Fitting a minibinder to a MerR-type protein

How can a small helical protein hold on to a surface where greasy side chains lie among polar and charged ones? It has to cover the nonpolar parts without stranding groups that would rather face water. That is the problem posed by this mostly helical site on an HTH merR-type domain-containing protein from Bacillales. All structures and binding outcomes here are computer predictions, not measurements.

Target sequence: MYTIKQVSTLTRLSIDTIRYYEKIGLLPNIKRLPNKHRVFTQADMDRLQMITCMKKANLSLEEVKLYLGIAETSKMTPEMIAGMLQQKEKVKNQMAQLQTVLDFIDEKLAEGTWLKRKV

Starting binder, 78 residues: SNEEKARKLARAAYKVLAAHSEKGKEEIEEIRRMIDRGDDVQEILDALERVGAASDQPPFPRLLFRNIVAAGRQLLRQ

The predicted pose of the binder on its target:
């Protein structure tokens, strides 16, 4: 669950842009807390990520609404599943490479060898 | 109609492909020409899939592109 400020930070969208997307129907059914503040779910965050990519490619509002409507009501096709699994594996490999760098840094900090010269 | 919707999705997929590819510009331009002259939507989607598979799109635009093409194909199967 996210506040609009958290959404703005995570998506790099302005609060005004997020409000605009809600107003024009790209971001439907945003819940409100008893104090009337908006609350966003992970599904809302995923939707905003897709909208952002589509708008950067200059998709029209009609094209964005068409795709999102299909994505909400359709089961994932085998092609969609395969693409998501492929992307997941690529991200896992990138994380493993970065973890190797982190492990190296941690090892040198623990040893102190970077900061000491042999006499 | 589902064909009209699929044609709109094909155009959307083309836009994602064109915006995020630095290689294959002539192949991508041929797809634009297919769209503009009103070629068969199935043929346009087939061309998008083939050119997209060889494209240099970054991972997230590529995933979005593949999903848009798949959505268009699904509409034509209904």
């Amino acid at each position: 669950m996210y506040t609009i400020k958290q959404v703005s930070t995570l998506t790099r969208l302005s609060i005004d842009t997020i409000r605009y997307y809600e107003k024009i129907g790209l971001l439907p059914n945003i819940k409100r807390l008893p104090n009337k503040h908006r609350v966003f779910t992970q599904a809302d965050m995923d939707r905003l990520q897709m909208i952002t990519c589509m708008k950067k490619a200059n998709l029209s509002l009609e094209e964005v609404k068409l795709y999102l409507g299909i994505a909400e009501t359709s089961k994932m096709t085998p092609e969609m599943i395969a693409g998501m699994l492929q992307q997941k594996e690529k991200v896992k490999n990138q994380m493993a490479q970065l973890q190797t760098v982190l492990d190296f840094i941690d090892e040198k900090l623990a040893e102190g060898t970077w900061l000491k010269r042999k006499v | 109609s589902n064909e009209e919707k699929a044609r709109k999705l094909a155009r959307a997929a083309y836009k994602v492909l064109a915006a995020h590819s630095e290689k294959g510009k002539e192949e991508i331009e041929e797809i634009r020409r297919m769209i503009d002259r009103g070629d068969d939507v199935q043929e346009i989607l087939d061309a998008l899939e083939r050119v997209g598979a060889a494209s240099d799109q970054p991972p997230f635009p590529r995933l979005l592109f593949r999903n848009i093409v798949a959505a268009g194909r699904q509409l034509l199967r209904q």

The binder meets the target mainly through helices 1 and 4. Helix 1 lies along target Ala57, Leu59, Glu62, Glu63, Leu66 and Tyr67, while helix 4 covers a patch that includes target Cys53, Tyr67, Met80 and Gln87. Each mutant is made from, and compared with, the working design, meaning the best binder so far.

What do E49S and A71K do to the starting design? They give a poorer predicted binder and are dropped. Ser49, on helix 3, removes a negative charge near target Glu79. On helix 4, Lys71 trades alanine's contact with target Tyr67 for Ile70, Ser74 and Met80, and hydrogen-bonds to the target's Lys75 backbone. A charge may sit badly among these largely nonpolar neighbours, though either change could be responsible.

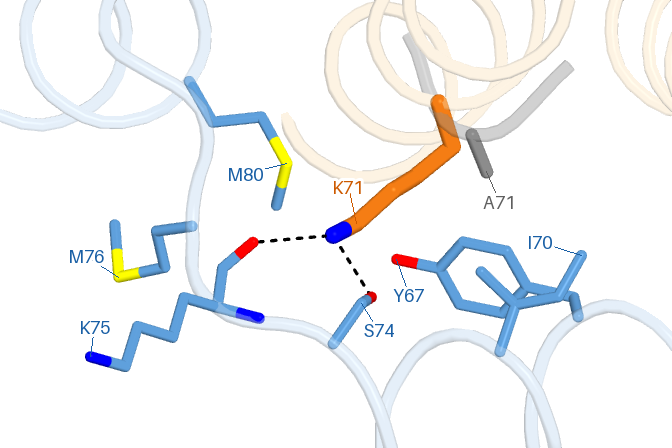
A71K is shown with the old side chain gray, the new one orange, and target residues, including Tyr67, Ile70, Ser74 and Met80, blue. Only one of the repeated predictions is pictured each time, with dashes for its possible hydrogen bonds; only those that persist from model to model count as bonds in the text.

How does a mutant with Q42E and R66S fare? It scores about level with the starting design, which stays. Position 42, on helix 3, has no lasting contact in either form. Ser66, on helix 4, gives up arginine's hydrogen bond to target Gln86, so that bond seems dispensable.

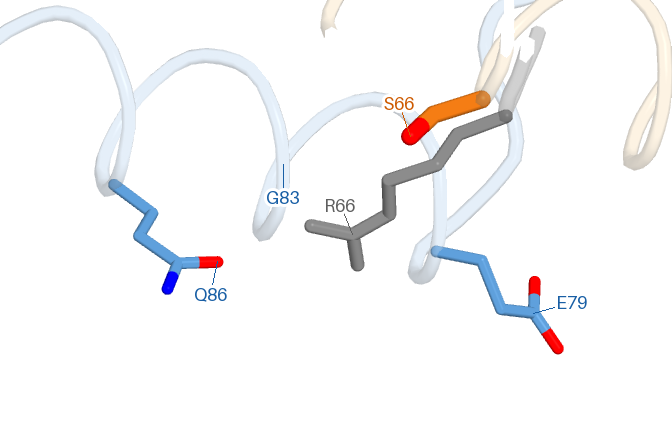
R66S appears beside target Glu79, Gly83 and Gln86.

What happens with N67H and A71L? The result is a large predicted gain, and this becomes the working design. His67 keeps asparagine's contacts with target Tyr67 and Met80, reaches target Ala71, and hydrogen-bonds to the tyrosine. Leu71 touches that tyrosine too, extending beyond alanine's reach to target Ile70 and Ala71. A polar bond with fuller nonpolar packing beside it plausibly suits tyrosine, but neither change can be credited alone.

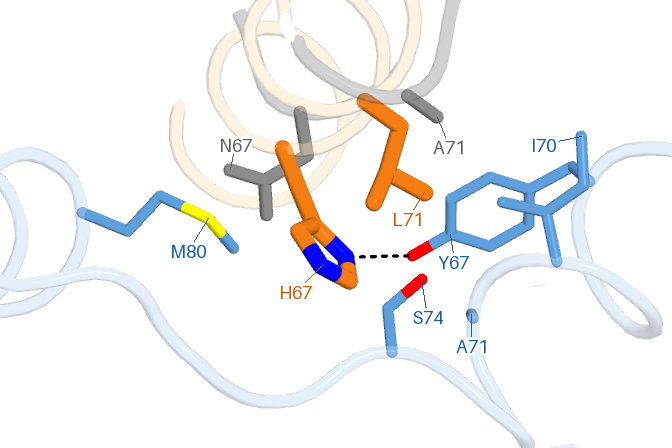
A71L and N67H are drawn with target Tyr67, Ile70, Ala71 and Met80.

And V16I with R62K? This mutant is a better predicted binder, so both changes carry forward. On helix 1, Ile16 grazes target Met54 as well as Ala57 and Leu59, which valine already brushes. On helix 4, Lys62 loses arginine's contact with target Gln87 and sits near the like-charged target Lys90. These contacts do not readily explain the gain.

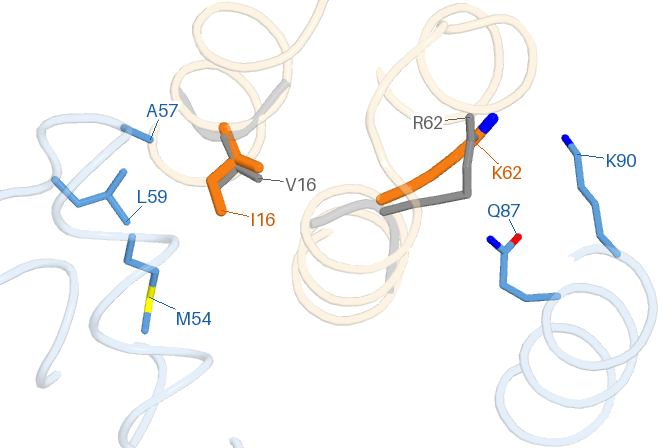
V16I and R62K appear with target Met54, Ala57, Leu59, Gln87 and Lys90.

Where do A19V and L63F leave the binder? It scores far below the working design. Val19, on helix 1, rests against target Ala57 as alanine does, while Phe63, on helix 4, meets target Met84 instead of Gln87. The added bulk may fit poorly, but the contacts show no clear cause.

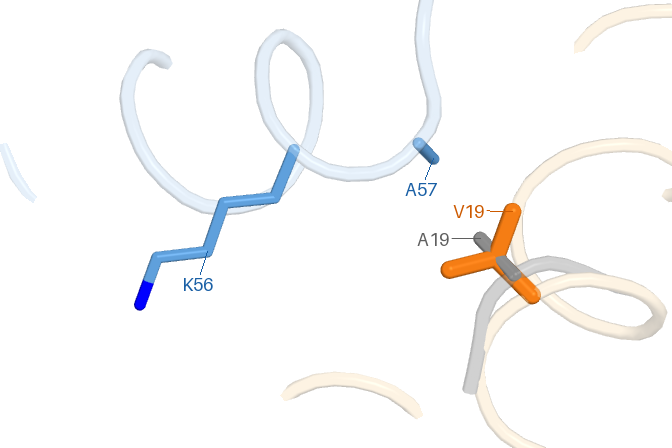
A19V is shown beside target Lys56 and Ala57.

What comes of L64F and H67Y? The model finds this mutant far less likely to bind. Phe64 retains leucine's contacts with target Met50, Cys53 and Tyr67 and adds Met54. The binder's new tyrosine touches target Tyr67 and Met80 but lacks histidine's hydrogen bond. Helix 1 also loses contacts, hinting that larger rings on helix 4 disturb the fit next door.

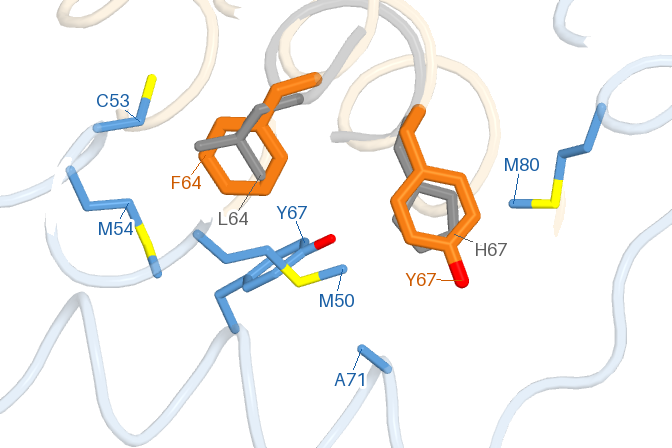
L64F and H67Y are drawn among target Met50, Cys53, Met54, Tyr67 and Met80.

How do K5M and F60S compare? They bring a large predicted loss. Met5, on helix 1, touches target Leu66 just as lysine does. On helix 4, Phe60 lies against target Gln49, Met50 and Cys53, whereas the small, polar serine holds none of them. Losing the ring is the likelier cause.

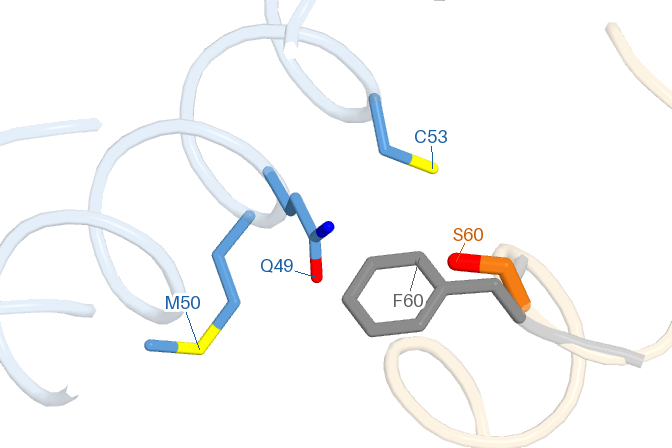
F60S appears with target Gln49, Met50 and Cys53.

What about P59L together with F60P? The pair is predicted to be very damaging. Leu59 settles against target Gln87, which proline only skims, but Pro60 gives up the ring's hold on target Gln49, Met50 and Cys53. Moving a proline may also distort the start of helix 4.

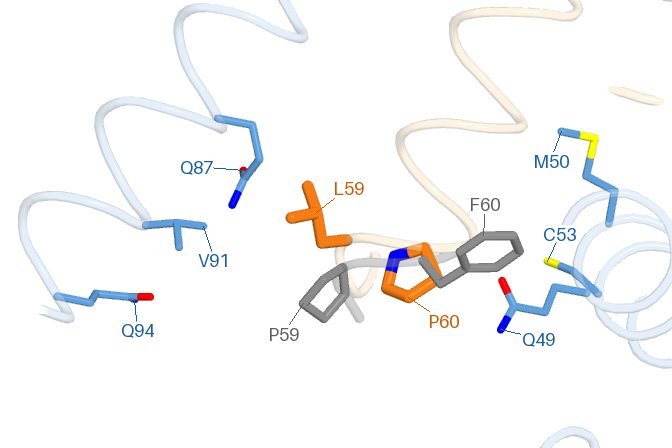
F60P and P59L are shown with target residues including Gln49, Met50, Cys53 and Gln87.

What is the effect of F60I and L75F? The mutant is a much poorer predicted binder. Ile60 keeps target Gln49 but loses Met50 and Cys53, while Phe75, farther along helix 4, meets target Ile70 more fully than leucine does. As with serine and proline, the result suggests that position 60 needs the breadth of a ring, although it is never changed alone.

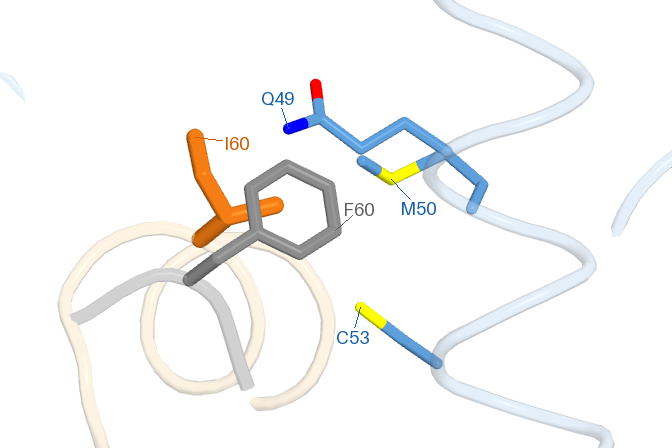
F60I is drawn beside target Gln49, Met50 and Cys53.

How does the model judge A12E and R77D? It rates the mutant far less likely to bind and cannot place it reliably, so the new contacts are unknown. In the working design, Ala12 on helix 1 touches target Leu59, and Arg77 on helix 4 brushes target Glu79. Acidic side chains could be unwelcome beside both the leucine and the glutamate.

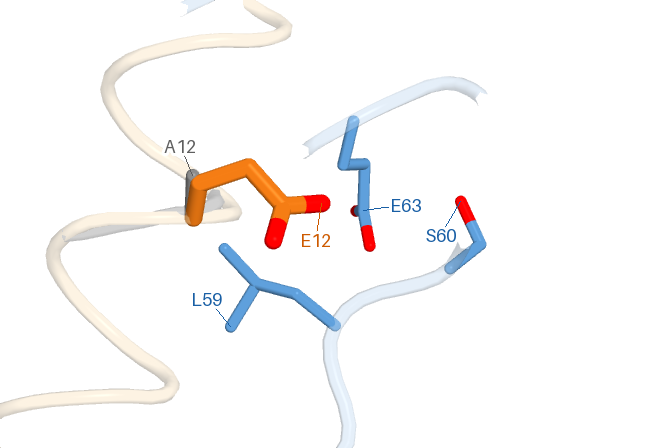
A12E, laid onto the earlier design's pose, appears with target Leu59, Ser60 and Glu63.

What follows from L63K and Q74E, both on helix 4? They cause a large predicted loss, with no trustworthy arrangement of the complex. Beforehand, Leu63 rests on target Gln87, and Gln74 lightly touches target Ser74, Lys75, Thr77 and Met80. New charges there may be costly to shield from water, but that is conjecture.

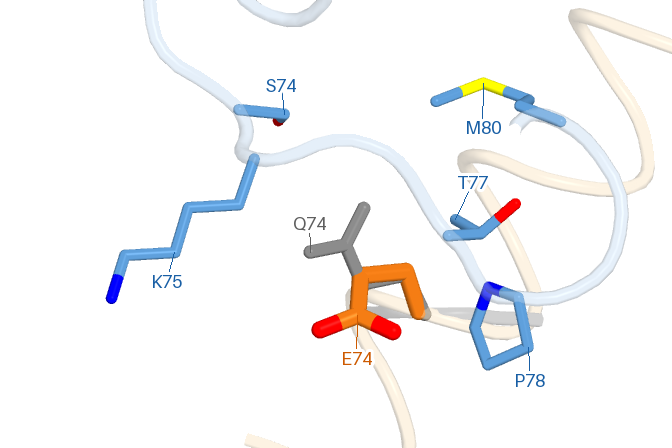
Q74E is shown with target Ser74, Lys75, Thr77 and Met80.

Suppose Q42E is paired with Q57M? The changes are predicted to be tolerated, with no clear gain, and are not kept. Neither position 42 nor loop position 57 steadily engages the target before or after, which fits the neutral result.

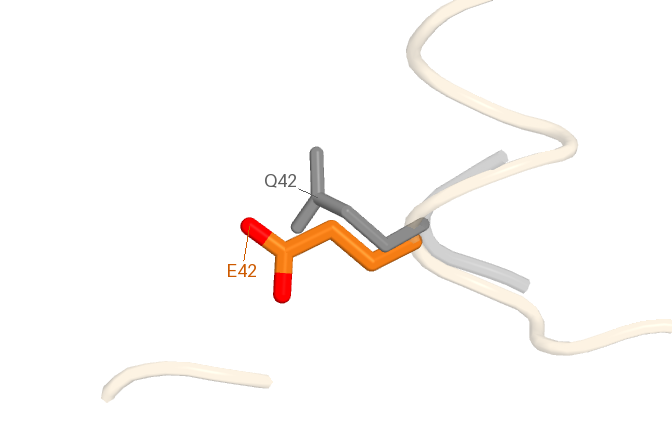
Q42E is shown with no target residue near enough to draw.

What do A12I and H20F do on helix 1? They are predicted to be advantageous, and both join the working design. Ile12 keeps alanine's contact with target Leu59 and adds Glu63. Phe20 lies against target Cys53 and Lys56, where histidine only grazes Cys53 and Ala57. Fuller nonpolar packing may outweigh the loss of binder Lys8's salt bridge to target Glu62.

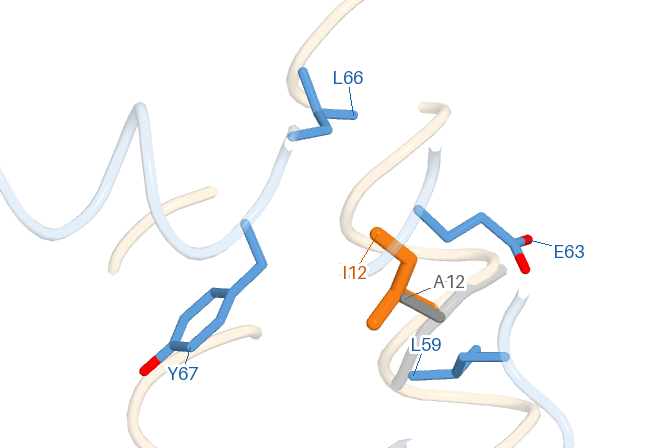
A12I is drawn among target Leu59, Glu63, Leu66 and Tyr67.

How does a mutant carrying K15F and H67M turn out? It scores far below the working design, and the binder shifts on the target. Lys15's salt bridge from helix 1 to target Glu63 disappears, as does His67's hydrogen bond to target Tyr67. Phe15 instead meets target Val101, Ile105 and Trp114, and Met67 merely brushes target Cys53. The lost polar links may help set the binder's position.

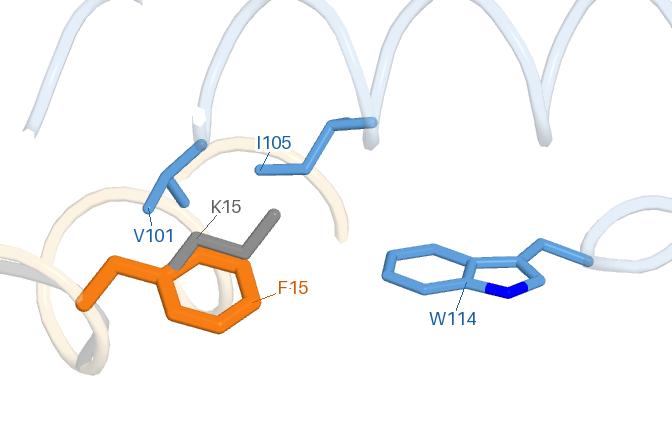
K15F appears with target Val101, Ile105 and Trp114, with the old binder laid onto the new pose.

What about F20Y and L71P? Together they are predicted to be strongly damaging. Tyr20 hydrogen-bonds to the backbone of target Cys53 but loses Lys56. Pro71 only skims target Met80, whereas leucine covers target Tyr67, Ala71 and Met80. Proline also lacks the backbone hydrogen that a helix relies on, making it the stronger suspect.

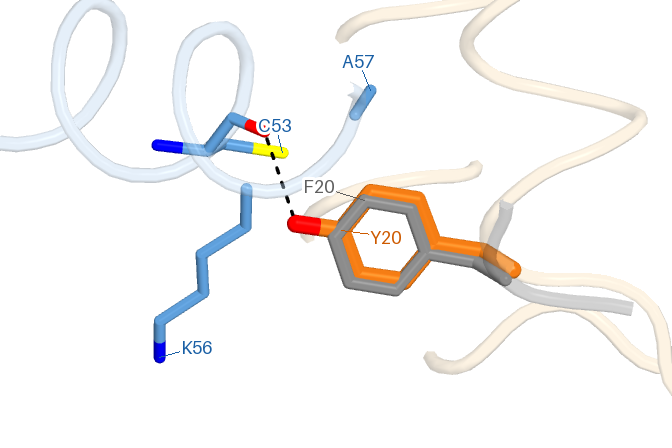
F20Y is shown beside target Cys53, Lys56 and Ala57.

What happens when K8W and H67W bring in tryptophans? Binding becomes much less likely, by the model. Trp8, on helix 1, keeps target Leu66 and adds Glu63. Trp67 abandons target Tyr67 and the hydrogen bond for target Met76, Met80 and Met84. The new greasy contacts apparently do not compensate.

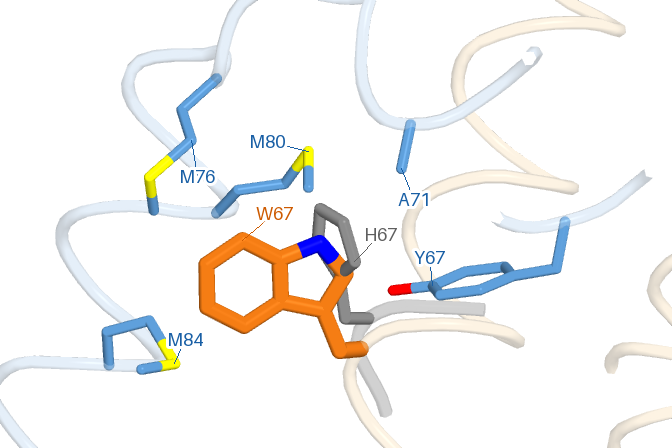
H67W is drawn with target Tyr67, Met76, Met80 and Met84.

Where do R66Q and Q74L land? The mutant scores about the same as the working design and is not adopted. Gln66 loses arginine's hydrogen bonds to target Gln86 and Gln87, but also removes a positive charge near target Lys90. Leu74 firms up a light contact with target Thr77. These effects may cancel, or, as the serine mutant suggests, Arg66 may contribute little.

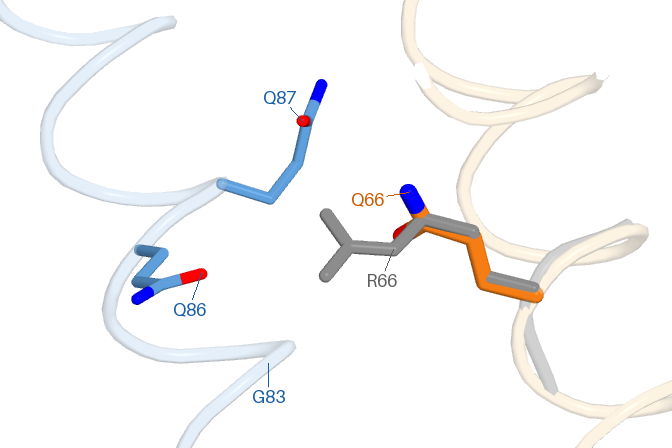
R66Q appears beside target Gly83, Gln86 and Gln87.

And P61V with H67F? This is a far poorer predicted binder. Val61, on helix 4, loosens proline's contact with target Cys53. Phe67 only grazes target Tyr67 and Met80, and its ring cannot form histidine's hydrogen bond. Aromatic character alone seems insufficient there, though the valine may share the blame.

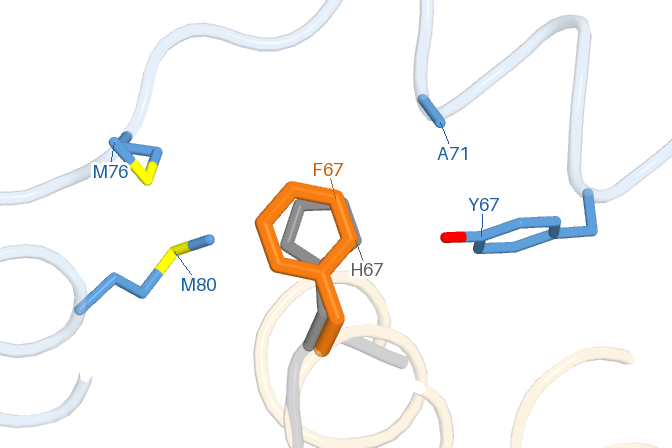
H67F is shown with target Tyr67, Ala71, Met76 and Met80.

What do H67I and A70F produce? They give a predicted loss and are set aside. Ile67 touches target Tyr67 and Met84 without a hydrogen bond, and Phe70, on helix 4, rests on target Met80 as alanine does. The missing bond is again a plausible cause, though the added bulk could also matter.

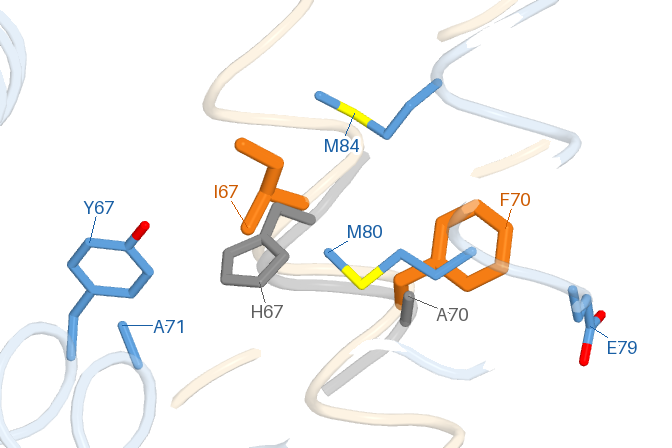
H67I and A70F are drawn among target Tyr67, Met80 and Met84.

Which design comes out best overall? It carries A12I, V16I, H20F, R62K, N67H and A71L. It is a far better predicted binder than the start, with a confidently modelled interface.

Final sequence: SNEEKARKLARIAYKILAAFSEKGKEEIEEIRRMIDRGDDVQEILDALERVGAASDQPPFPKLLFRHIVALGRQLLRQ

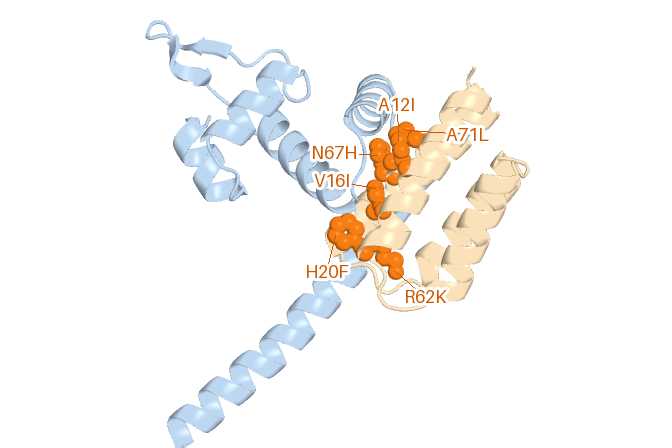
The whole final complex has the target in pale blue, the binder in pale orange, and side chains that differ from the start as orange spheres.

So what does this target want from a binder? Because the changes come in pairs, single-position preferences are inferences. On helix 4, the predictions favor surrounding target Tyr67 with a hydrogen-bonding histidine at 67 and aliphatic side chains at 64, 68 and 71. They also favor phenylalanine at 60, against target Gln49, Met50 and Cys53. On helix 1, they favor isoleucines at 12 and 16 by target Leu59, phenylalanine at 20 by target Cys53, and lysine at 15 to pair with target Glu63.

Binder positions 42, 57 and 66 appear permissive. The predictions argue against replacing His67 or Phe60, putting proline at 71, introducing charge at 12, 63 or 71, and enlarging 63 or 64 to phenylalanine. Overall, they favor well-fitted nonpolar side chains that leave the polar links to target Tyr67 and Glu63 intact.